Designing a nanobody against a SnoaL-like protein

The target is a SnoaL-like domain-containing protein from Chloroflexota, possibly one domain of a longer chain.

Target sequence: MDDQSPEAIVRAFVDHVNGGNLAGIASLLSDDIVFIDASGNVHRRDKSFMAGYLAQFPEYRIHVHGILLSGNGVAIIGQTTGSHVSPQVEANETIVWAAEVRDGLIAEWRIYAESE

Starting nanobody: QVQLQESGGGLVQAGGSLRLSCAASGNTFGINLMGWYRQAPGKERELVASILSDGRTNYADSVKGRFTISRDNAKNTVYLQMNSLKPEDTAVYYCAAGRLDRRMALAPFGDPYDYWGQGTQVTVSS

Predicted complex (target, then binder):
């Protein structure tokens, strides 16, 4: 796998999230990164934006079950554990994250999941 | 708008106990995370303890076994029982509350806390 491929970049990002490696997380995000939550809300951010959540929920993990590739796009299929959402809900939900990689950095991170 | 009112701070001798309370009022629907942070002079603010509406808790290592967080969901009030207090526990203690979207965990954006109290001083003398 090419270390600069979109898939490799996104897998490294997930590994950094799961390891609580804040510097590693920031190193893989573009300065102009856009986060889009499951409700479609757009969040522009400081590279340290996950630090507060991960400090609060240090057992938070993204578990990758599958990956789909299309050009610079990477879709991750999986589940979370250790979040503020109940373990019962987490165990029964499949999540899709969609990343857009530009210039070796994640420029967009979008969540597709059921909303209330 | 949500208001957080801390109480129970003060001066206590090392080895003593204090109980902090934080009552949330105003538009409190959907508040599902409450916690305590502290800040000593010259230091960064740090998490002390937090509790989710479903009862799950988190504690800083420095306070485990000495501090206990609890909440009364009906009153939107959180309590911090602080036992075996040490001079290094001296700080301003802030109550905080968050309204975490059910799906925020899937894309954890920003600070999980939306509202902060004005703080209450805890001073532990030797």
């Amino acid at each position: 796998m090419d270390d600069q491929s979109p898939e490799a970049i996104v897998r490294a990002f997930v590994d950094h999230v799961n390891g609580g490696n804040l510097a590693g997380i920031a190193s893989l995000l573009s300065d102009d990164i856009v986060f889009i939550d499951a409700s479609g809300n757009v969040h522009r951010r400081d590279k340290s934006f996950m630090a507060g959540y991960l400090a609060q929920f240090p057992e938070y993990r993204i578990h990758v079950h599958g990956i789909l590739l299309s050009g610079n796009g990477v879709a991750i299929i999986g589940q979370t554990t250790g979040s503020h959402v109940s373990p019962q809900v987490e165990a029964n939900e499949t999540i899709v994250w969609a990343a857009e990689v530009r210039d070796g950095l994640i420029a967009e991170w979008r969540i597709y999941a059921e909303s209330e | 708008q949500v208001q957080l009112q801390e109480s129970g701070g003060g001066l206590v001798q090392a080895g003593g106990s204090l109980r902090l309370s934080c009552a949330a009022s105003g538009n409190t629907f959907g508040i599902n995370l409450m916690g305590w942070y502290r800040q000593a002079p010259g230091k960064e603010r740090e998490l002390v303890a937090s509790i989710l509406s479903d009862g799950r808790t988190n504690y800083a290592d420095s306070v485990k076994g000495r501090f206990t967080i609890s909440r009364d969901n009906a009153k939107n009030t959180v309590y911090l029982q602080m036992n075996s207090l040490k001079p290094e526990d001296t700080a301003v203690y802030y109550c905080a509350a968050g309204r975490l979207d059910r799906r925020m965990a899937l894309a954890p954006f920003g600070d999980p806390y939306d509202y902060w109290g004005q703080g209450t001083q805890v001073t532990v003398s030797s």

The site on the target combines nonpolar and aromatic residues, including F35, F49, Y53, F57, I95 and I111, with polar Q56 and E93 and the S83–V85 loop. The nanobody binder meets it mainly through its CDR2 and CDR3 loops. Numbering runs sequentially along each chain, without an antibody scheme.

All structures and binding effects here are computed, not measured. Each variant alters the current lead, initially the starting nanobody, and its changes carry forward only if it does better.

Q: Does R102→N with F109→Y favour or disfavour binding?

A: It favours predicted binding, and this variant becomes the current lead. N102 gives up arginine's salt bridge to target E93 and only grazes target V85. The ring at binder position 109 moves from target F35, H43 and F49 to Y53 and H84. These contacts do not readily explain the gain, and neither change can be credited alone.

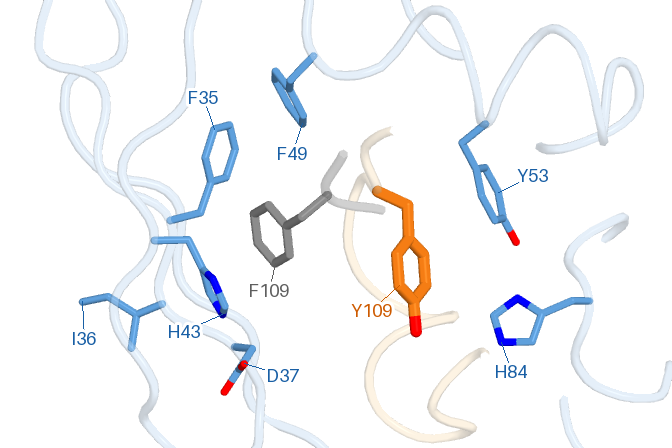
F109→Y, with the old side chain gray, the new one orange and target residues, including F35, F49, Y53 and H84, blue. Here and below, any dashes link polar atoms that lie close in one sampled model; only those that persist from model to model count as bonds in the text.

Q: Would a variant with N32→D, L52→D and L106→V bind more weakly than the current lead, or more strongly?

A: Much more weakly, by prediction, with no reliable placement on the target. In the lead, N32 has no steady contact and L106 only brushes target I111, but L52 rests against target F57 and H84. Burying a charge there is a plausible cost.

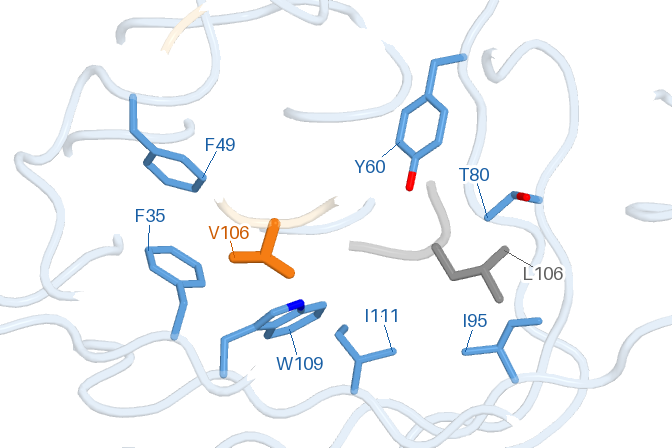
L106→V, overlaid on the earlier pose, near target Y60, I95 and I111.

Q: Is there any binding penalty from L52→F, N102→Y and A105→P?

A: Yes, a large predicted one. F52 keeps target H84 but loses F57, while Y102, like the asparagine, only skims target V85. P105 gains contact with that valine, but proline's rigid backbone may suit CDR3 poorly.

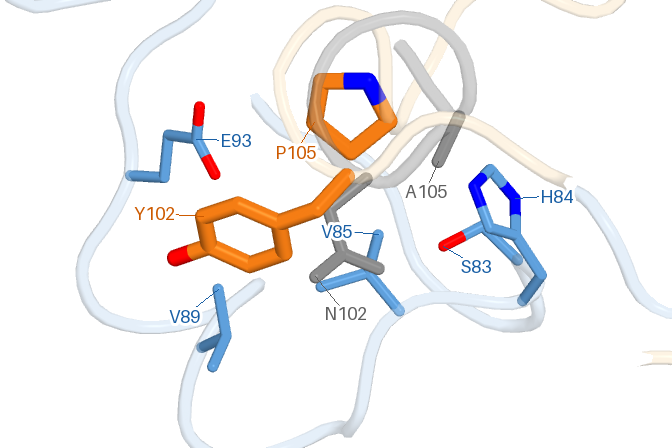
A105→P and N102→Y beside target H84, V85 and E93.

Q: Is complex formation favoured or disfavoured by L52→D, A107→F and D111→V?

A: Strongly disfavoured in the prediction, which finds no dependable pose. Binder A107 and D111 touch the target only lightly in the lead. Aspartate again replaces the leucine against target F57 and H84, making it a suspect, though the added bulk at 107 could also matter.

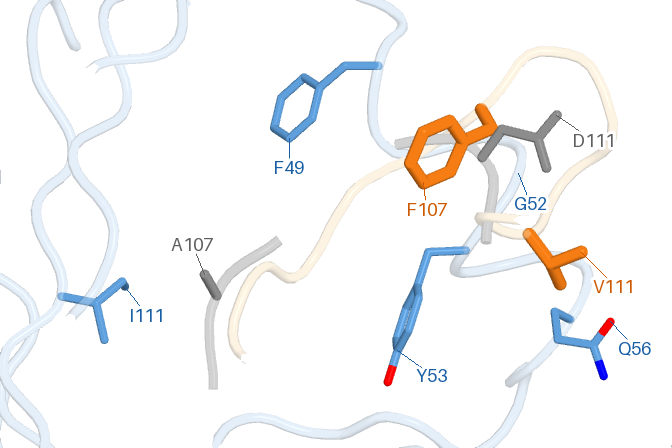
A107→F and D111→V, overlaid on the earlier pose, near target F49, G52 and I111.

Q: Do D101→L, L106→D and Y113→R favour or disfavour binding?

A: They heavily disfavour modelled binding, and the pose shifts. D106 gains a salt bridge to target R45, but L101 loses the backbone hydrogen bond to target H84, and R113 loses tyrosine's hydrogen bond and packing with target Q56. The new charge pair apparently cannot compensate.

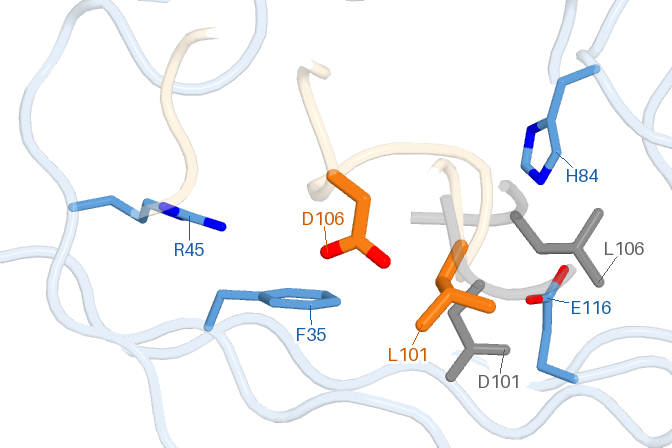
L106→D and D101→L near target F35, R45, H84 and E116, with the old binder overlaid on the new pose.

Q: Would L100→G with Y113→D make binding weaker or stronger?

A: Far weaker is the expectation, and the binder's position becomes uncertain. Glycine removes the side chain covering target F57 and H84, while aspartate removes the ring lying against target Q56. Either loss could undermine the interface.

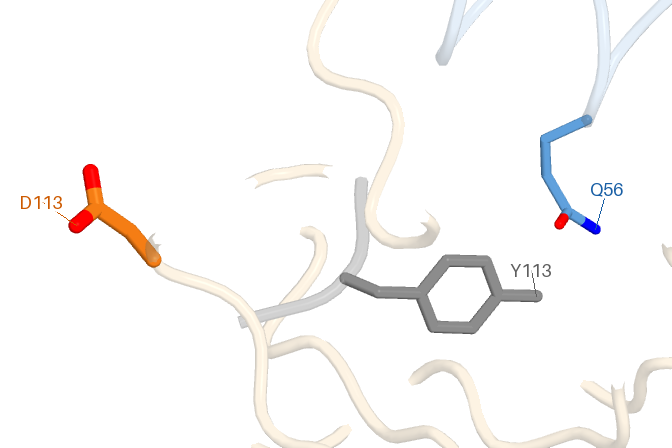
Y113→D, overlaid on the earlier pose, beside target Q56.

Q: Do R56→T, M104→N and Y113→A carry a binding penalty?

A: Yes, a severe computed one, with no trustworthy pose. In the lead, M104 makes only slight contact, but R56 hydrogen-bonds to the target's S83–V85 backbone. Threonine is probably too short to do so, and alanine cannot reproduce tyrosine's bond to target Q56.

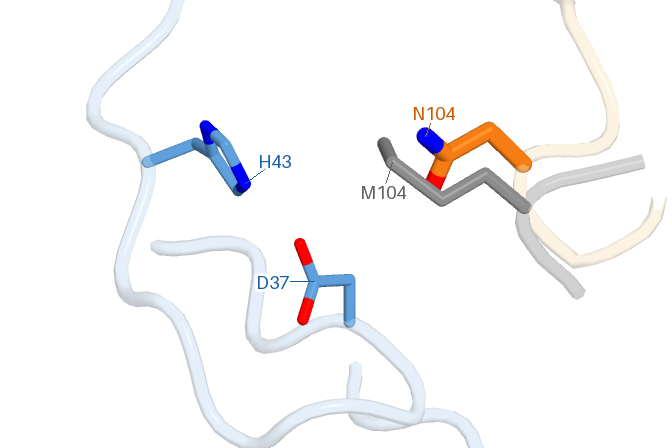
M104→N, overlaid on the earlier pose, near target D37 and H43.

Q: Is the complex favoured or disfavoured by R56→H with D111→N?

A: It is predicted to be strongly disfavoured. H56 loses arginine's hydrogen bonds to the target loop and its contact with target P87, while N111 loses only faint contact with target F49 and G52. Arginine's long reach toward backbone carbonyls looks like the greater loss.

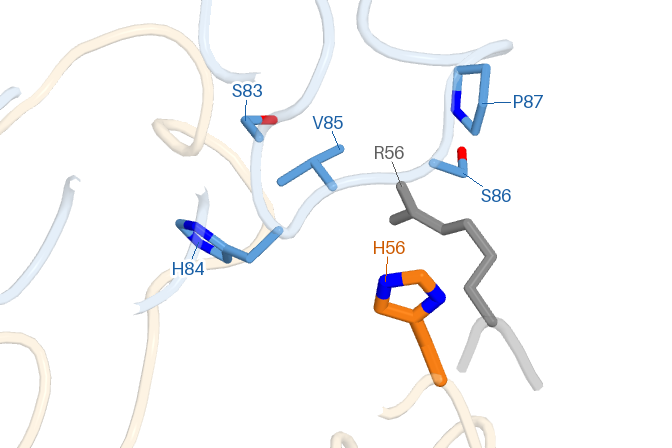
R56→H beside target residues S83 to P87.

Q: Do S50→A, A105→T and L106→M work for or against binding?

A: Against it, according to the prediction. T105 gains a hydrogen bond to target T80, and M106 gains contacts with target Y53 and Y60. However, A50 lacks the hydroxyl that bonds to target Q56, and binder Y109 leaves target Y53. The losses seem to outweigh the gains.

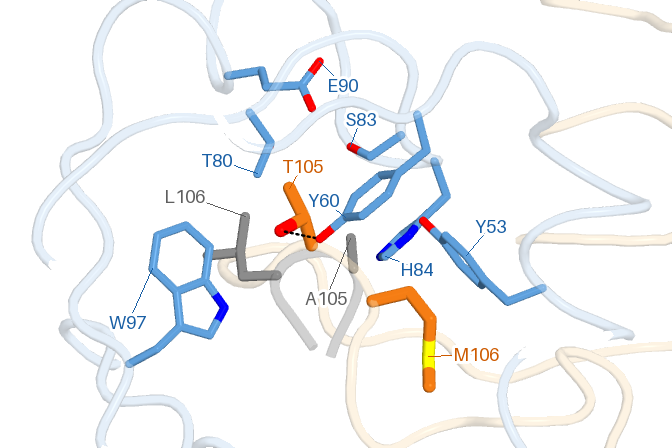
A105→T and L106→M near target Y53, Y60 and T80.

Q: Would the variant with D101→F, Y109→L and Y113→K bind more weakly or more strongly?

A: Much more weakly, as modelled, and no convincing pose emerges. The changes put at risk a backbone bond to target H84, ring packing against target Y53 and H84, and the hold on target Q56. Their separate costs cannot be untangled.

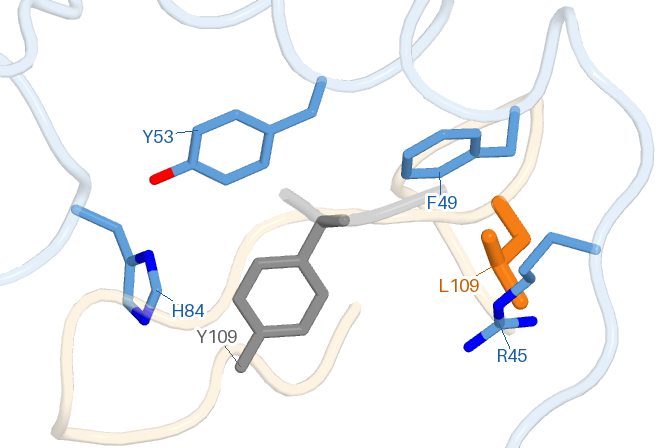
Y109→L, overlaid on the earlier pose, near target F49, Y53 and H84.

Q: Is there a binding cost to R56→I, A105→W and G110→H?

A: Yes, the predicted cost is large. W105 gains packing against target E93 and I95, and H110, like glycine, makes only light contact. Isoleucine's side chain cannot donate hydrogen bonds, so losing binder R56's links to the target loop is again a likely contributor.

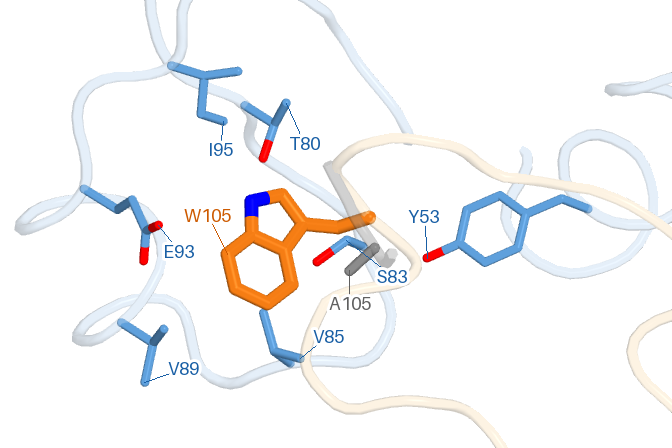
A105→W among target V85, E93 and I95.

Q: Is complex formation favoured or disfavoured by R103→Y, A105→G and L106→F?

A: Favoured, by prediction, and this variant becomes the current lead. Where arginine makes glancing contact, Y103 settles against target A38, I111 and A113. G105 gains a backbone hydrogen bond to target Y60. Unlike the loosely engaged leucine, F106 nestles among target V85, E93, I95 and I111, with backbone bonds to target Y60 and W97.

Binder Y109 now lies against target F35 and F49. Glycine's flexibility may let the new rings reach this largely nonpolar surface, although no change is tested alone.

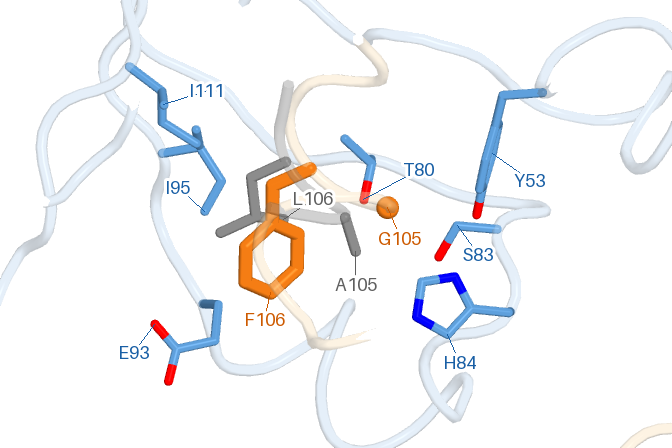
L106→F and A105→G near target Y53, E93, I95 and I111.

Q: Does L52→S with R56→L favour or disfavour binding?

A: It greatly disfavours computed binding, leaving the pose unresolved. Serine offers little to cover target F57 and H84, and leucine cannot replace arginine's bonds to the backbone of target S83 and H84. CDR2 appears to need nonpolar character at 52 and a donor at 56.

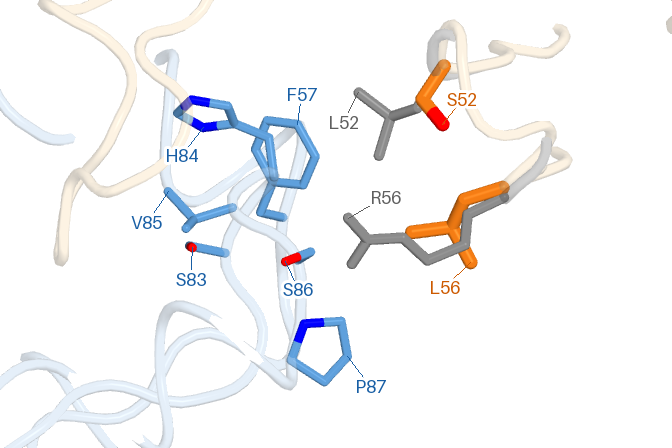
R56→L and L52→S, overlaid on the earlier pose, near target F57, S83 and H84.

Q: Would Y103→R, G105→L and P108→T weaken or strengthen binding?

A: They are expected to weaken it sharply. R103 loses tyrosine's packing, L105 loses the backbone bond to target Y60, and T108 gives up proline's fit against target M50, Y53 and Y60. Binder F106 also loses its bond to target Y60, suggesting that the disturbance spreads along CDR3.

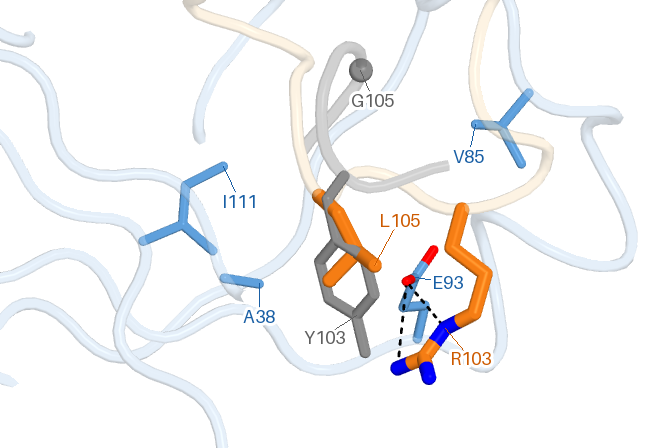
Y103→R and G105→L near target A38, V85, E93 and I111, with the old binder overlaid on the new pose.

Q: Is there any binding penalty from G105→M with Y109→M?

A: Yes, a heavy one in the prediction. M105 keeps the bond to target Y60 and adds contacts with target S83, V85 and E90, but binder F106 loses target V85 and E93. M109 keeps target F35 and trades F49 for H43. A side chain at 105 may compete with its neighbour for room, or the ring at 109 may be missed.

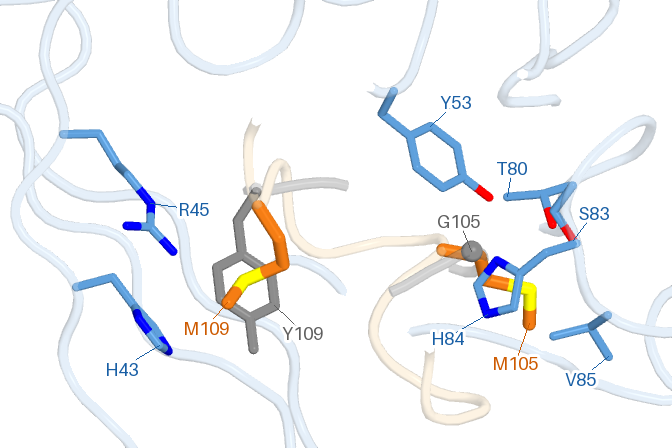
G105→M and Y109→M near target H43, Y53, S83 and V85.

Q: Is the complex favoured or disfavoured by L100→F, Y103→I and G105→E?

A: Strongly disfavoured, as computed, with no credible pose to inspect. Phenylalanine may crowd target F57 and H84, isoleucine may not span the patch around target A38 and I111, and glutamate adds bulk and charge where glycine bonds to target Y60.

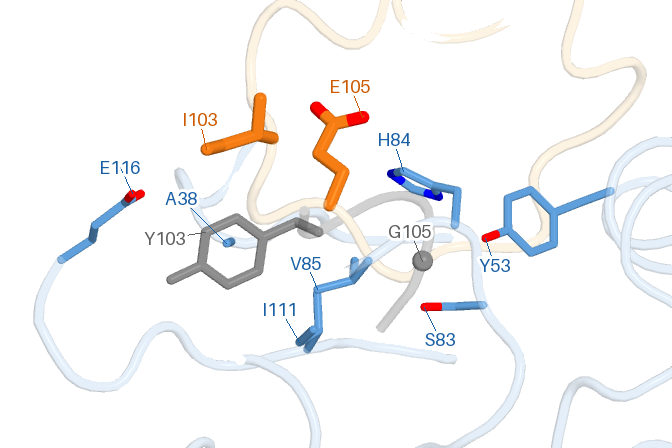
G105→E and Y103→I, overlaid on the earlier pose, near target A38, V85 and I111.

The best design overall carries R102→N, R103→Y, A105→G, L106→F and F109→Y. It is predicted to bind far better than the starting nanobody, with a confidently modelled interface.

Final sequence: QVQLQESGGGLVQAGGSLRLSCAASGNTFGINLMGWYRQAPGKERELVASILSDGRTNYADSVKGRFTISRDNAKNTVYLQMNSLKPEDTAVYYCAAGRLDNYMGFAPYGDPYDYWGQGTQVTVSS

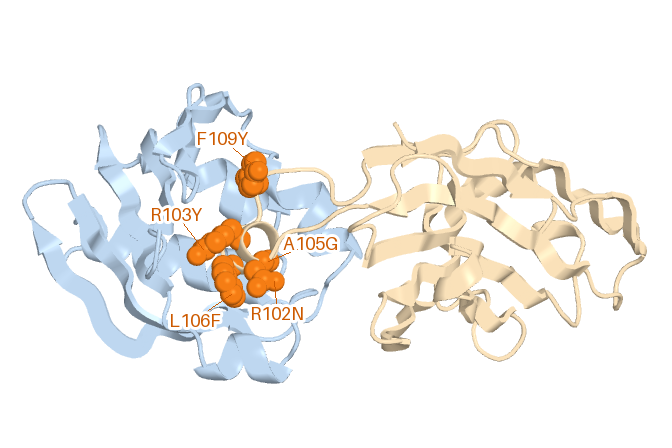
The final complex, with the target pale blue, the binder pale orange and side chains that differ from the start as orange spheres.

Against this target, the predictions favour a CDR3 that lays rings on nonpolar surfaces: binder Y103 by target A38 and I111, binder F106 by target V85 and I95, binder P108 by target M50 and Y53, and binder Y109 by target F35 and F49. A small, flexible glycine at 105 appears to suit this arrangement.

They also favour keeping the binder's leucines at 52 and 100 over target F57 and H84, a long hydrogen-bond donor like binder R56 for the target's loop backbone, and the hydroxyls of binder S50 and Y113 for target Q56. Variants that replace binder L52, R56 or Y113, or put anything larger than alanine at 105, consistently fare worse in the predictions, even when they add contacts. Those are the changes to avoid, bearing in mind that each is judged only in combination with others.